# Antibody mutations against a putative D-alanine-poly(phosphoribitol) ligase subunit

The target is putative D-alanine-poly(phosphoribitol) ligase, subunit 2, from Nitrospirota, possibly one domain of this modular protein.

Target sequence: MRTAQETALAKHITEWVKRGRSTNGVDVPDFSEDTDLIAAGILDSRGFIEMMLEVEQQTGNRIDLNDIDPSEFTTIKGLCRCAMSQASPC

Starting antibody Fv, numbered sequentially along each chain: VH: DVQLVESGGGLVQPGGSRKLSCSASGFTDRRSEMHWVRQAPEKGLEWVAYILRILSDIYYADTVKGRFTISRDDPKNTLFLQMTSLRSEDTAMYYCVRIFFGKDYKEFVFWGQGTTLTVSS VL: DIVMTQATSSVPVTPGESVSISCRSSKSVIGLNGFSDLYWFLQRPGQSPQLLIYRASILSSGVPDRFSGSGSGTAFTLTISRLEAEDVGVYYCMQNVETPLTFGAGTKLELK

Co-folded model of the target and the binder:
């Protein structure tokens, strides 16, 4: 089940990625929180690391992705769920 | 404390092969970028390849693409560079470099001491 | 590929003076977070490079505050105030916003 906090975080991160891409002068097709950003070529691995760091900054949590299938966190929705479900704070 | 130790260098003839190793200690975090960077004698720094552990993404410099292969052994915290079809231009000090992205956008960069590869007849 | 240019290859220096080293990129190195993904390294004679500055202006832990970085986008400066003898060596800038990661050719500071 999805919390209001998780939904707000995903919306923030979606807008954050769109702003960052626009600032660098890159035309980016529209995408949603459900888009696999790596597979769609919207982010490279560097961009993914920056997005993960922004999620950690917004939540105050250190995201532990060990034992998680990468496809579950290469979407904004999935990454935000991982960040909000952590039992231990960063 | 993070420590990176390269090994496997030495003298190799042109056309030969060599495998470099980088043993890492003091970390288990998959969010690090692991790089090979080389420096030819009396020259500057040249990026060779990297692997991002969390996504298993691999990239190579054009000068080594098709000849070098980066790989890792995660249980042993070891990074490898398999080199084939070696040329005199590959003669260099090879560094293992870790870029780690910490909390609050802090970054840490760790360099090993390097291992020397000499490609000469 | 992003070309990193350090126009000056060598600068003779005297302890106590202030020195600035320039680096330019052929393309913006601004990442998603709006900061420049630009690094400064010092390689002292016979040593591995060490990180001085990341994100153009952030001092790495343990680096003396006489080192500072400035600039954004495509033009960057490393400044050393009150230079010490131990600061001699080769200074490299590097971008890490896109592959291939690229270094400047280096600027050597040497006593005299």
């Amino acid at each position: 089940m999805r919390t209001a906090q998780e939904t707000a975080l995903a919306k923030h991160i979606t807008e954050w990625v769109k702003r960052g891409r626009s600032t660098n002068g890159v035309d980016v097709p529209d995408f949603s929180e459900d888009t696999d950003l790596i597979a769609a070529g919207i982010l490279d691995s560097r961009g993914f690391i920056e997005m993960m760091l922004e999620v950690e900054q917004q939540t105050g949590n250190r995201i532990d992705l060990n034992d998680i299938d990468p496809s579950e966190f290469t979407t904004i929705k999935g990454l935000c769920r991982c960040a909000m479900s952590q039992a231990s704070p960063c | 404390d993070v420590q990176l130790v390269e090994s496997g260098g030495g003298l190799v003839q042109p056309g030969g092969s060599r495998k470099l190793s980088c043993s890492a200690s003091g970390f288990t975090d998959r969010r690090s970028e692991m790089h090979w960077v080389r420096q030819a004698p009396e020259k500057g720094l040249e990026w060779v390849a990297y692997i991002l552990r969390i996504l298993s993404d691999i990239y190579y410099a054009d000068t080594v693409k098709g000849r070098f292969t980066i790989s890792r052994d995660d249980p042993k915290n070891t990074l490898f560079l398999q080199m084939t079809s070696l040329r005199s231009e590959d003669t260099a000090m090879y560094y293992c470099v870790r870029i780690f992205f910490g909390k609050d956008y802090k970054e840490f960069v760790f360099w090993g001491q390097g291992t020397t590869l000499t490609v000469s007849s | 590929d992003i070309v990193m240019t350090q126009a000056t290859s060598s600068v003779p220096v005297t302890p106590g003076e202030s020195v600035s080293i320039s680096c330019r990129s052929s393309k913006s190195v601004i990442g998603l977070n709006g900061f420049s993904d630009l690094y400064w390294f010092l390689q002292r004679p016979g040593q591995s490079p060490q990180l001085l500055i990341y994100r153009a202006s952030i001092l790495s832990s343990g680096v003396p505050d006489r080192f500072s970085g400035s600039g954004s986008g495509t033009a960057f400066t490393l400044t050393i105030s009150r230079l010490e003898a131990e600061d001699v060596g080769v200074y490299y800038c590097m971008q890490n916003v896109e592959t291939p990661l690229t270094f400047g050719a280096g600027t050597k500071l040497e006593l005299k």

All structures were predicted rather than measured, and each effect rests on a computed score for the modelled interface.

## Variant 1: VL 32 and 33

The first variant changed VL leucine 32 to valine and asparagine 33 to serine, in CDR-L1. Leu32 had packed against target Trp16, Gly20, Arg21, Gly47 and Glu50, and both residues made backbone hydrogen bonds to Glu50.

The pair was predicted to strengthen binding and was carried forward. Both bonds survived, while Val32 lay against target Trp16 and Leu43, and Ser33 against Trp16 and Glu50. Smaller side chains may have seated the loop better, although neither mutation could be credited alone.

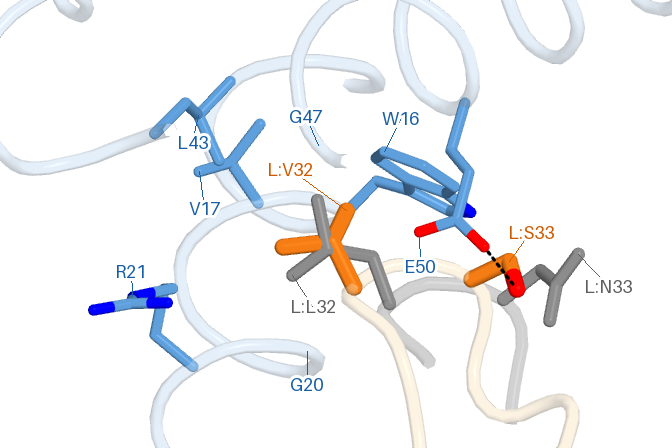
VL leucine 32 to valine and asparagine 33 to serine near target Trp16, Leu43 and Glu50, with old side chains gray, new ones orange and target residues blue. In every panel, a dashed line is a polar contact in that particular model; the description keeps to bonds found in a majority of the models.

## Variant 2: VH 29 and 55

VH aspartate 29 to tyrosine, in CDR-H1, was combined with leucine 55 to aspartate, in CDR-H2. Asp29 had formed a salt bridge with target Arg62, and Leu55 had rested on target Ser45 and Phe48.

This variant was far inferior by the score and was discarded. It could not be placed reliably on the target, so its contacts were unknown. Losing the salt bridge or putting a charge against a phenyl ring could each have been costly.

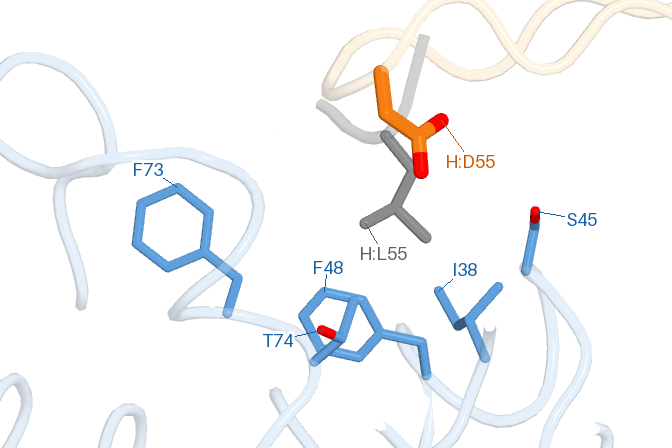
VH leucine 55 to aspartate near target Ser45 and Phe48.

## Variant 3: VL 30

The mutation was VL isoleucine 30 to methionine, at a CDR-L1 residue whose backbone hydrogen-bonded to target Asn24.

Predicted binding was essentially unchanged, and isoleucine stayed. Met30 made the same bond, suggesting that the main chain supplied the useful contact.

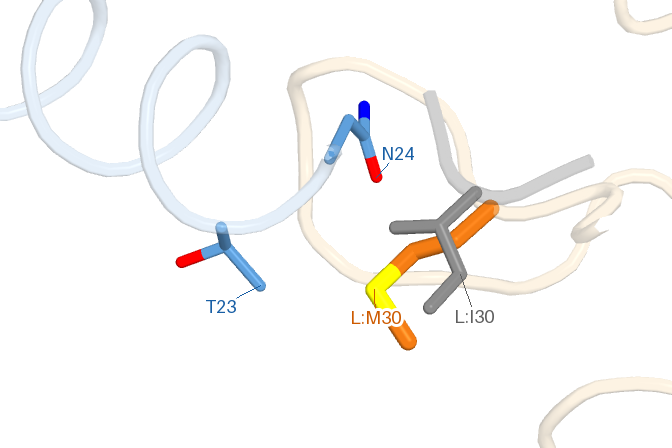
VL isoleucine 30 to methionine beside target Thr23 and Asn24.

## Variant 4: VL 30 and 32

Here VL isoleucine 30 to serine accompanied valine 32 to lysine. Ile30 had bonded to target Asn24, while Val32 had touched target Trp16, Leu43 and Glu50.

The combination was computed to be strongly unfavorable and was dropped. Ser30 lost the hydrogen bond. Lys32 kept its backbone bond to Glu50 but left Trp16 and brought a positive charge near target Arg21. Repulsion, lost packing or a shifted loop could have been responsible.

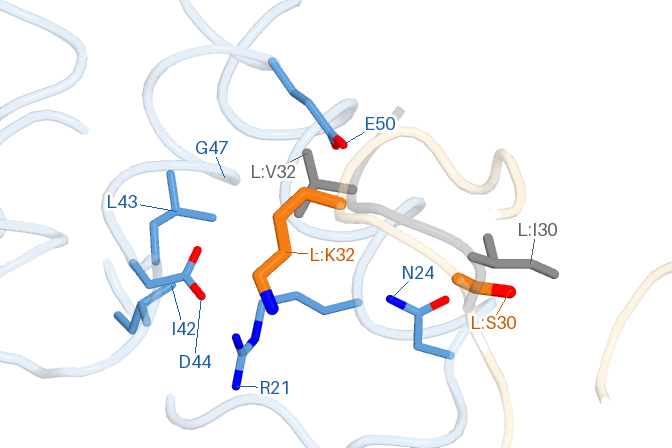
VL isoleucine 30 to serine and valine 32 to lysine near target Arg21, Asn24 and Glu50.

## Variant 5: VL 30

VL isoleucine 30 to threonine again altered the residue bonded to target Asn24.

The score was comparable, so variant 1 remained the best design so far. Thr30 preserved the backbone bond, as methionine had. The position seemed tolerant, although serine had not been tested alone.

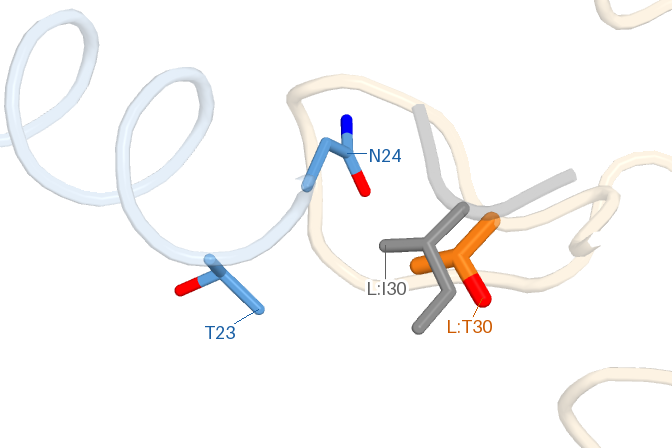
VL isoleucine 30 to threonine beside target Thr23 and Asn24.

## Variant 6: VH 105

In CDR-H3, VH tyrosine 105 to phenylalanine removed a hydroxyl group. Tyr105 had lain against target Leu53, Glu54 and Gln57, with hydrogen bonds to Glu54.

The mutation was computed to be neutral and was not adopted. Phe105 retained the packing without the bonds, so the ring probably mattered more than the hydroxyl.

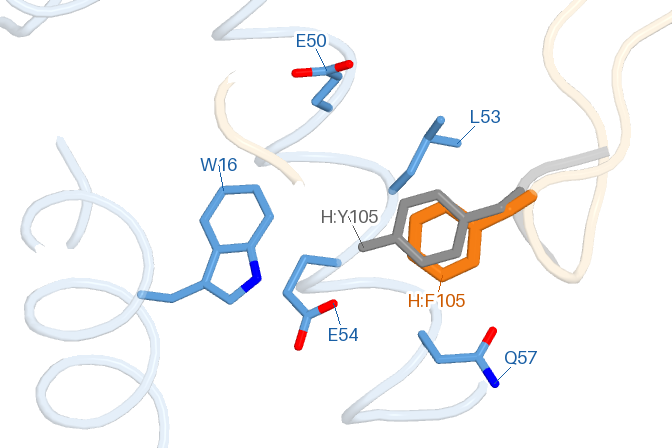
VH tyrosine 105 to phenylalanine near target Leu53, Glu54 and Gln57.

## Variant 7: VH 31

VH arginine 31 to asparagine shortened a CDR-H1 side chain. Arg31 had touched target Met52 and formed a salt bridge with Glu56, while sitting near the like charge of target Arg62.

Little changed in predicted binding, and arginine was retained. Asn31 only grazed Met52 and Glu56. The bridge between VH Asp29 and Arg62 also disappeared, while VH Glu33 reached target Ile49. Relief of repulsion may have offset the losses.

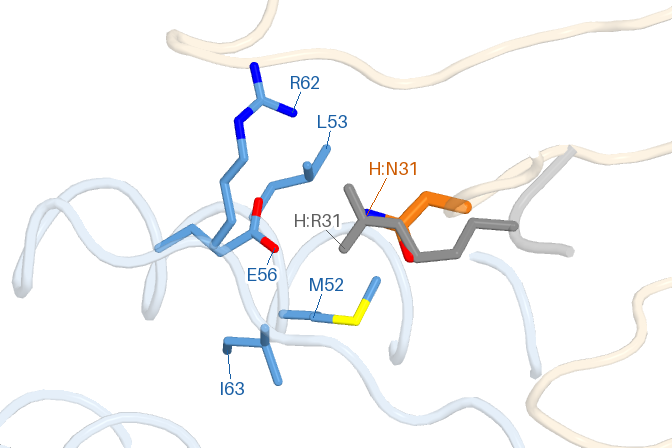
VH arginine 31 to asparagine near target Met52, Glu56 and Arg62.

## Variant 8: VL 37

The next mutation was VL aspartate 37 to alanine, in CDR-L1. Asp37 had packed against target Arg46 and formed a salt bridge with it, and was also close to target Glu50.

Superior by the score, this became the best design so far. Ala37 scarcely reached Arg46, but VL Val32 gained packing against target Gly20 and Glu50. VH Asp104 formed a hydrogen bond to target Gln57 as VH Tyr105 lost contact with it. Removing a negative charge near Glu50 apparently outweighed losing the salt bridge.

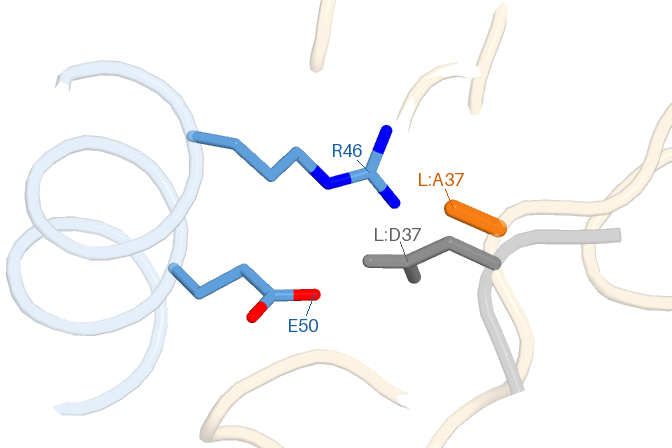
VL aspartate 37 to alanine near target Arg46 and Glu50.

## Variant 9: VH 101 and 105

VH phenylalanine 101 to leucine and tyrosine 105 to arginine replaced two CDR-H3 rings. Phe101 had covered target Ile49 and Leu53, and Tyr105 had packed against Leu53 and Glu54, hydrogen-bonding to the latter.

Together they were predicted to weaken binding and were rejected. Leu101 kept both contacts and added target Arg46, whereas Arg105 traded its packing for a salt bridge with Glu54. Hydrogen bonds from VH Asp104 to target Gln57 and from VL Asn96 to Arg46 vanished. Lost ring packing was a plausible cause, but the mutations were not separated.

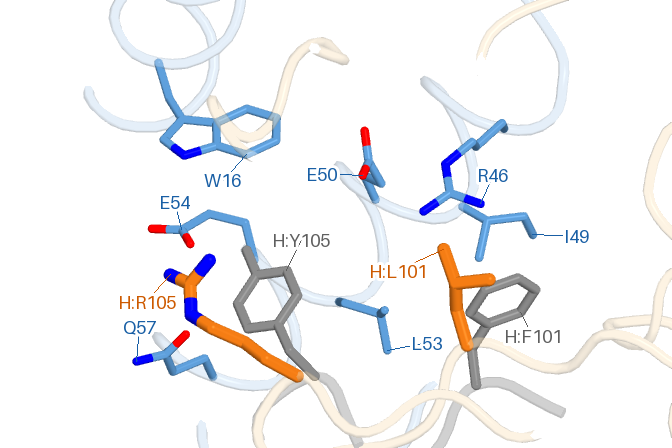
VH phenylalanine 101 to leucine and tyrosine 105 to arginine near target Ile49, Leu53 and Glu54.

## Variant 10: VL 97

VL valine 97 to leucine enlarged a CDR-L3 residue that only brushed target Asp44 and Arg46.

The variant was about level by the score and was set aside. Leu97 remained peripheral, probably too distant to add useful packing. At target Gln57, contact from VH Tyr105 replaced the bond from VH Asp104.

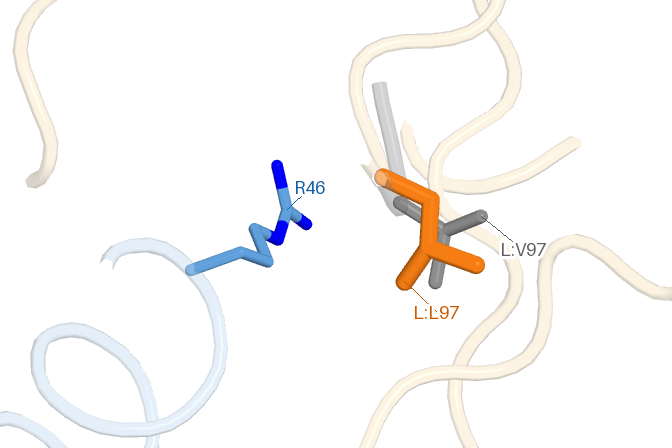
VL valine 97 to leucine near target Arg46.

## Variant 11: VL 98

VL glutamate 98 to glutamine neutralized a CDR-L3 residue in marginal contact with target Asp44.

No clear effect on binding was predicted, and glutamate stayed. Gln98 was equally marginal, so any original repulsion had probably been weak.

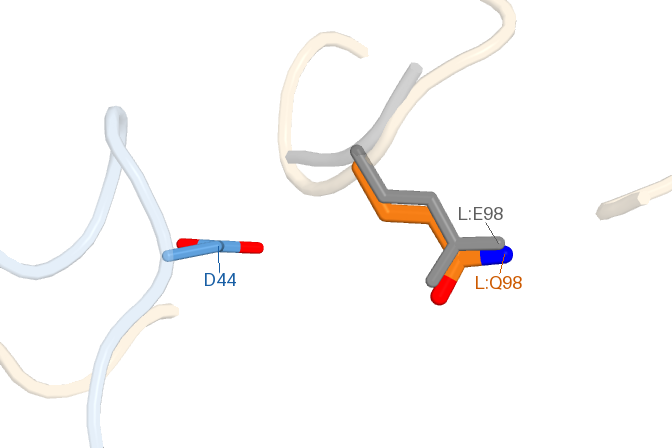
VL glutamate 98 to glutamine near target Asp44.

## Variant 12: VH 56 and VL 98

VH serine 56 to arginine, in CDR-H2, was paired with VL glutamate 98 to glutamine. Ser56 had lacked a consistent target contact, and Glu98 had skimmed target Asp44.

The pair was computed to be neutral and was not kept. Gln98 had no stable contact, while Arg56 formed a salt bridge with target Asp69 and touched Pro70. Such a bridge at the interface edge may scarcely repay the cost of immobilizing a long side chain.

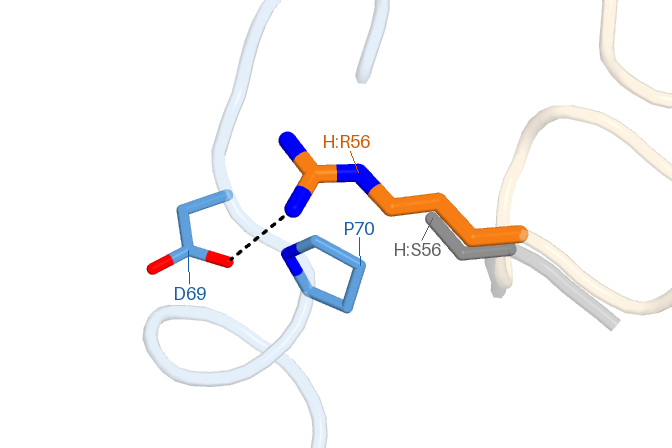
VH serine 56 to arginine near target Asp69 and Pro70.

## Variant 13: VH 56 and 57

VH serine 56 to arginine returned alongside aspartate 57 to glutamate. Ser56 had no regular partner, whereas Asp57 had hydrogen-bonded to target Ser45.

Predicted binding again held steady, leaving variant 8 in place. Arg56 reached target Asp69 and Pro70 as before, and Glu57 maintained the bond. Either length of acidic side chain seemed acceptable.

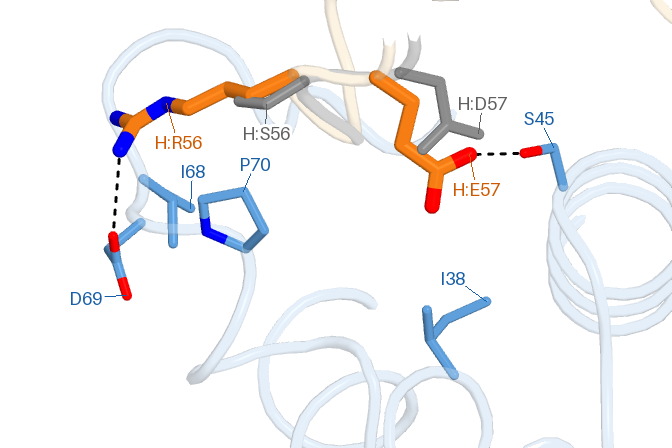
VH serine 56 to arginine and aspartate 57 to glutamate near target Ser45, Asp69 and Pro70.

## Variant 14: VL 96 and 97

This variant joined VL asparagine 96 to aspartate with valine 97 to leucine, in CDR-L3. The Asn96 backbone had bonded to target Arg46, and Val97 had lightly touched Asp44 and Arg46.

The score hardly moved, and neither mutation was retained. Asp96 kept the bond and added a salt bridge with Arg46, Leu97 stayed peripheral, and VH Asp104 lost its bond to target Gln57. The contacts did not explain why the added bridge brought no gain.

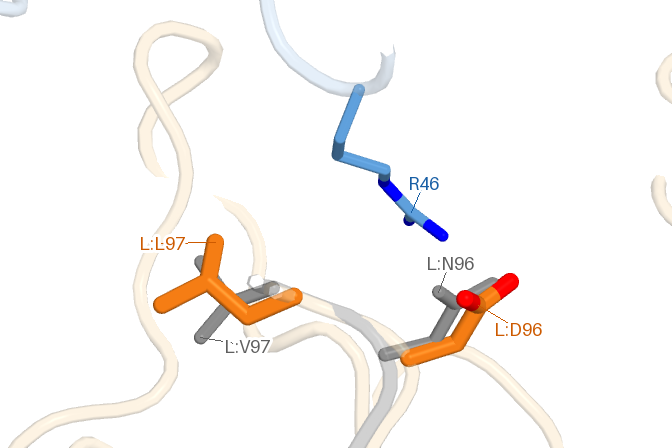
VL asparagine 96 to aspartate and valine 97 to leucine near target Arg46.

## Variant 15: VH 105

VH tyrosine 105 to asparagine replaced the residue that lay against target Leu53 and hydrogen-bonded to Glu54.

The mutation was computed to be unfavorable and was discarded. Asn105 made no persistent contact, and VH Asp104 lost its bond to target Gln57. Read alongside phenylalanine and arginine, this suggested that the position needed a ring to cover the target's helix.

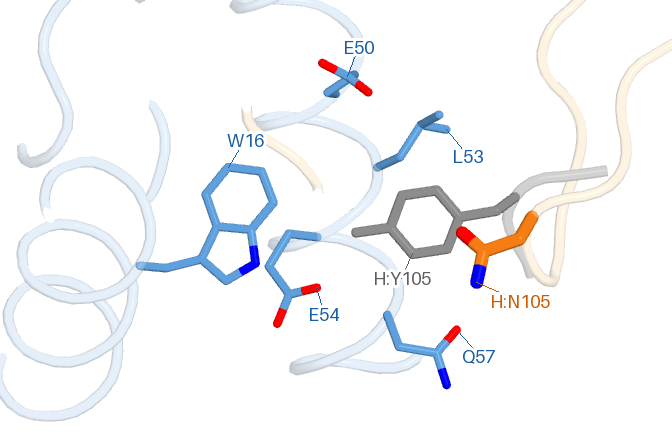
VH tyrosine 105 to asparagine near target Leu53, Glu54 and Gln57.

## What the target wants from a binder

The best design overall was variant 8, carrying VL Val32, Ser33 and Ala37. It was superior to the start by the score, and its interface was confidently predicted.

Final design: VH: DVQLVESGGGLVQPGGSRKLSCSASGFTDRRSEMHWVRQAPEKGLEWVAYILRILSDIYYADTVKGRFTISRDDPKNTLFLQMTSLRSEDTAMYYCVRIFFGKDYKEFVFWGQGTTLTVSS VL: DIVMTQATSSVPVTPGESVSISCRSSKSVIGVSGFSALYWFLQRPGQSPQLLIYRASILSSGVPDRFSGSGSGTAFTLTISRLEAEDVGVYYCMQNVETPLTFGAGTKLELK

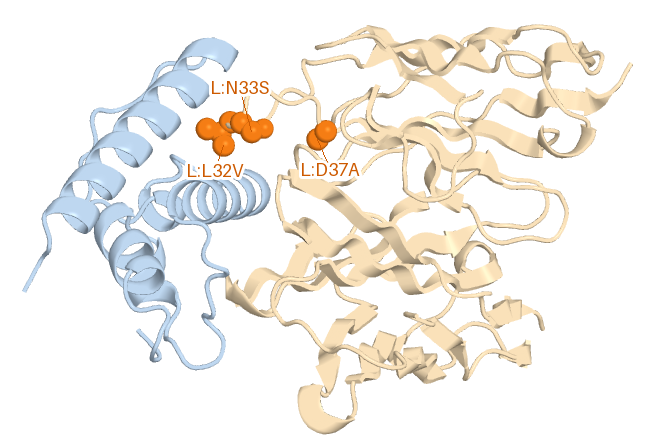
The final complex, with the target pale blue, the binder pale orange and side chains that differ from the start as orange spheres.

The predictions favored compact residues at VL 32 and 33, packed against target Trp16 with backbone bonds to Glu50, and a small, uncharged residue at VL 37. They also favored an aromatic ring at VH 105. Nonpolar VH Leu52, Ile54, Leu55 and Phe101 covered target Phe48, Ile49, Met52, Leu53, Leu65 and Phe73, although none was tested alone. Backbone bonds from VL 30 to target Asn24 and from VL 96 to Arg46 persisted with more than one side chain, as did the bond from an acidic VH 57 to target Ser45.

The predictions argued against an acid at VL 37 and a small polar residue at VH 105. Lysine at VL 32 and aspartate at VH 55 were suspect, but only as members of strongly unfavorable pairs. Extra salt bridges to target Arg46 or Asp69 brought no predicted gain, so close packing without nearby like charges appeared to be the better guide.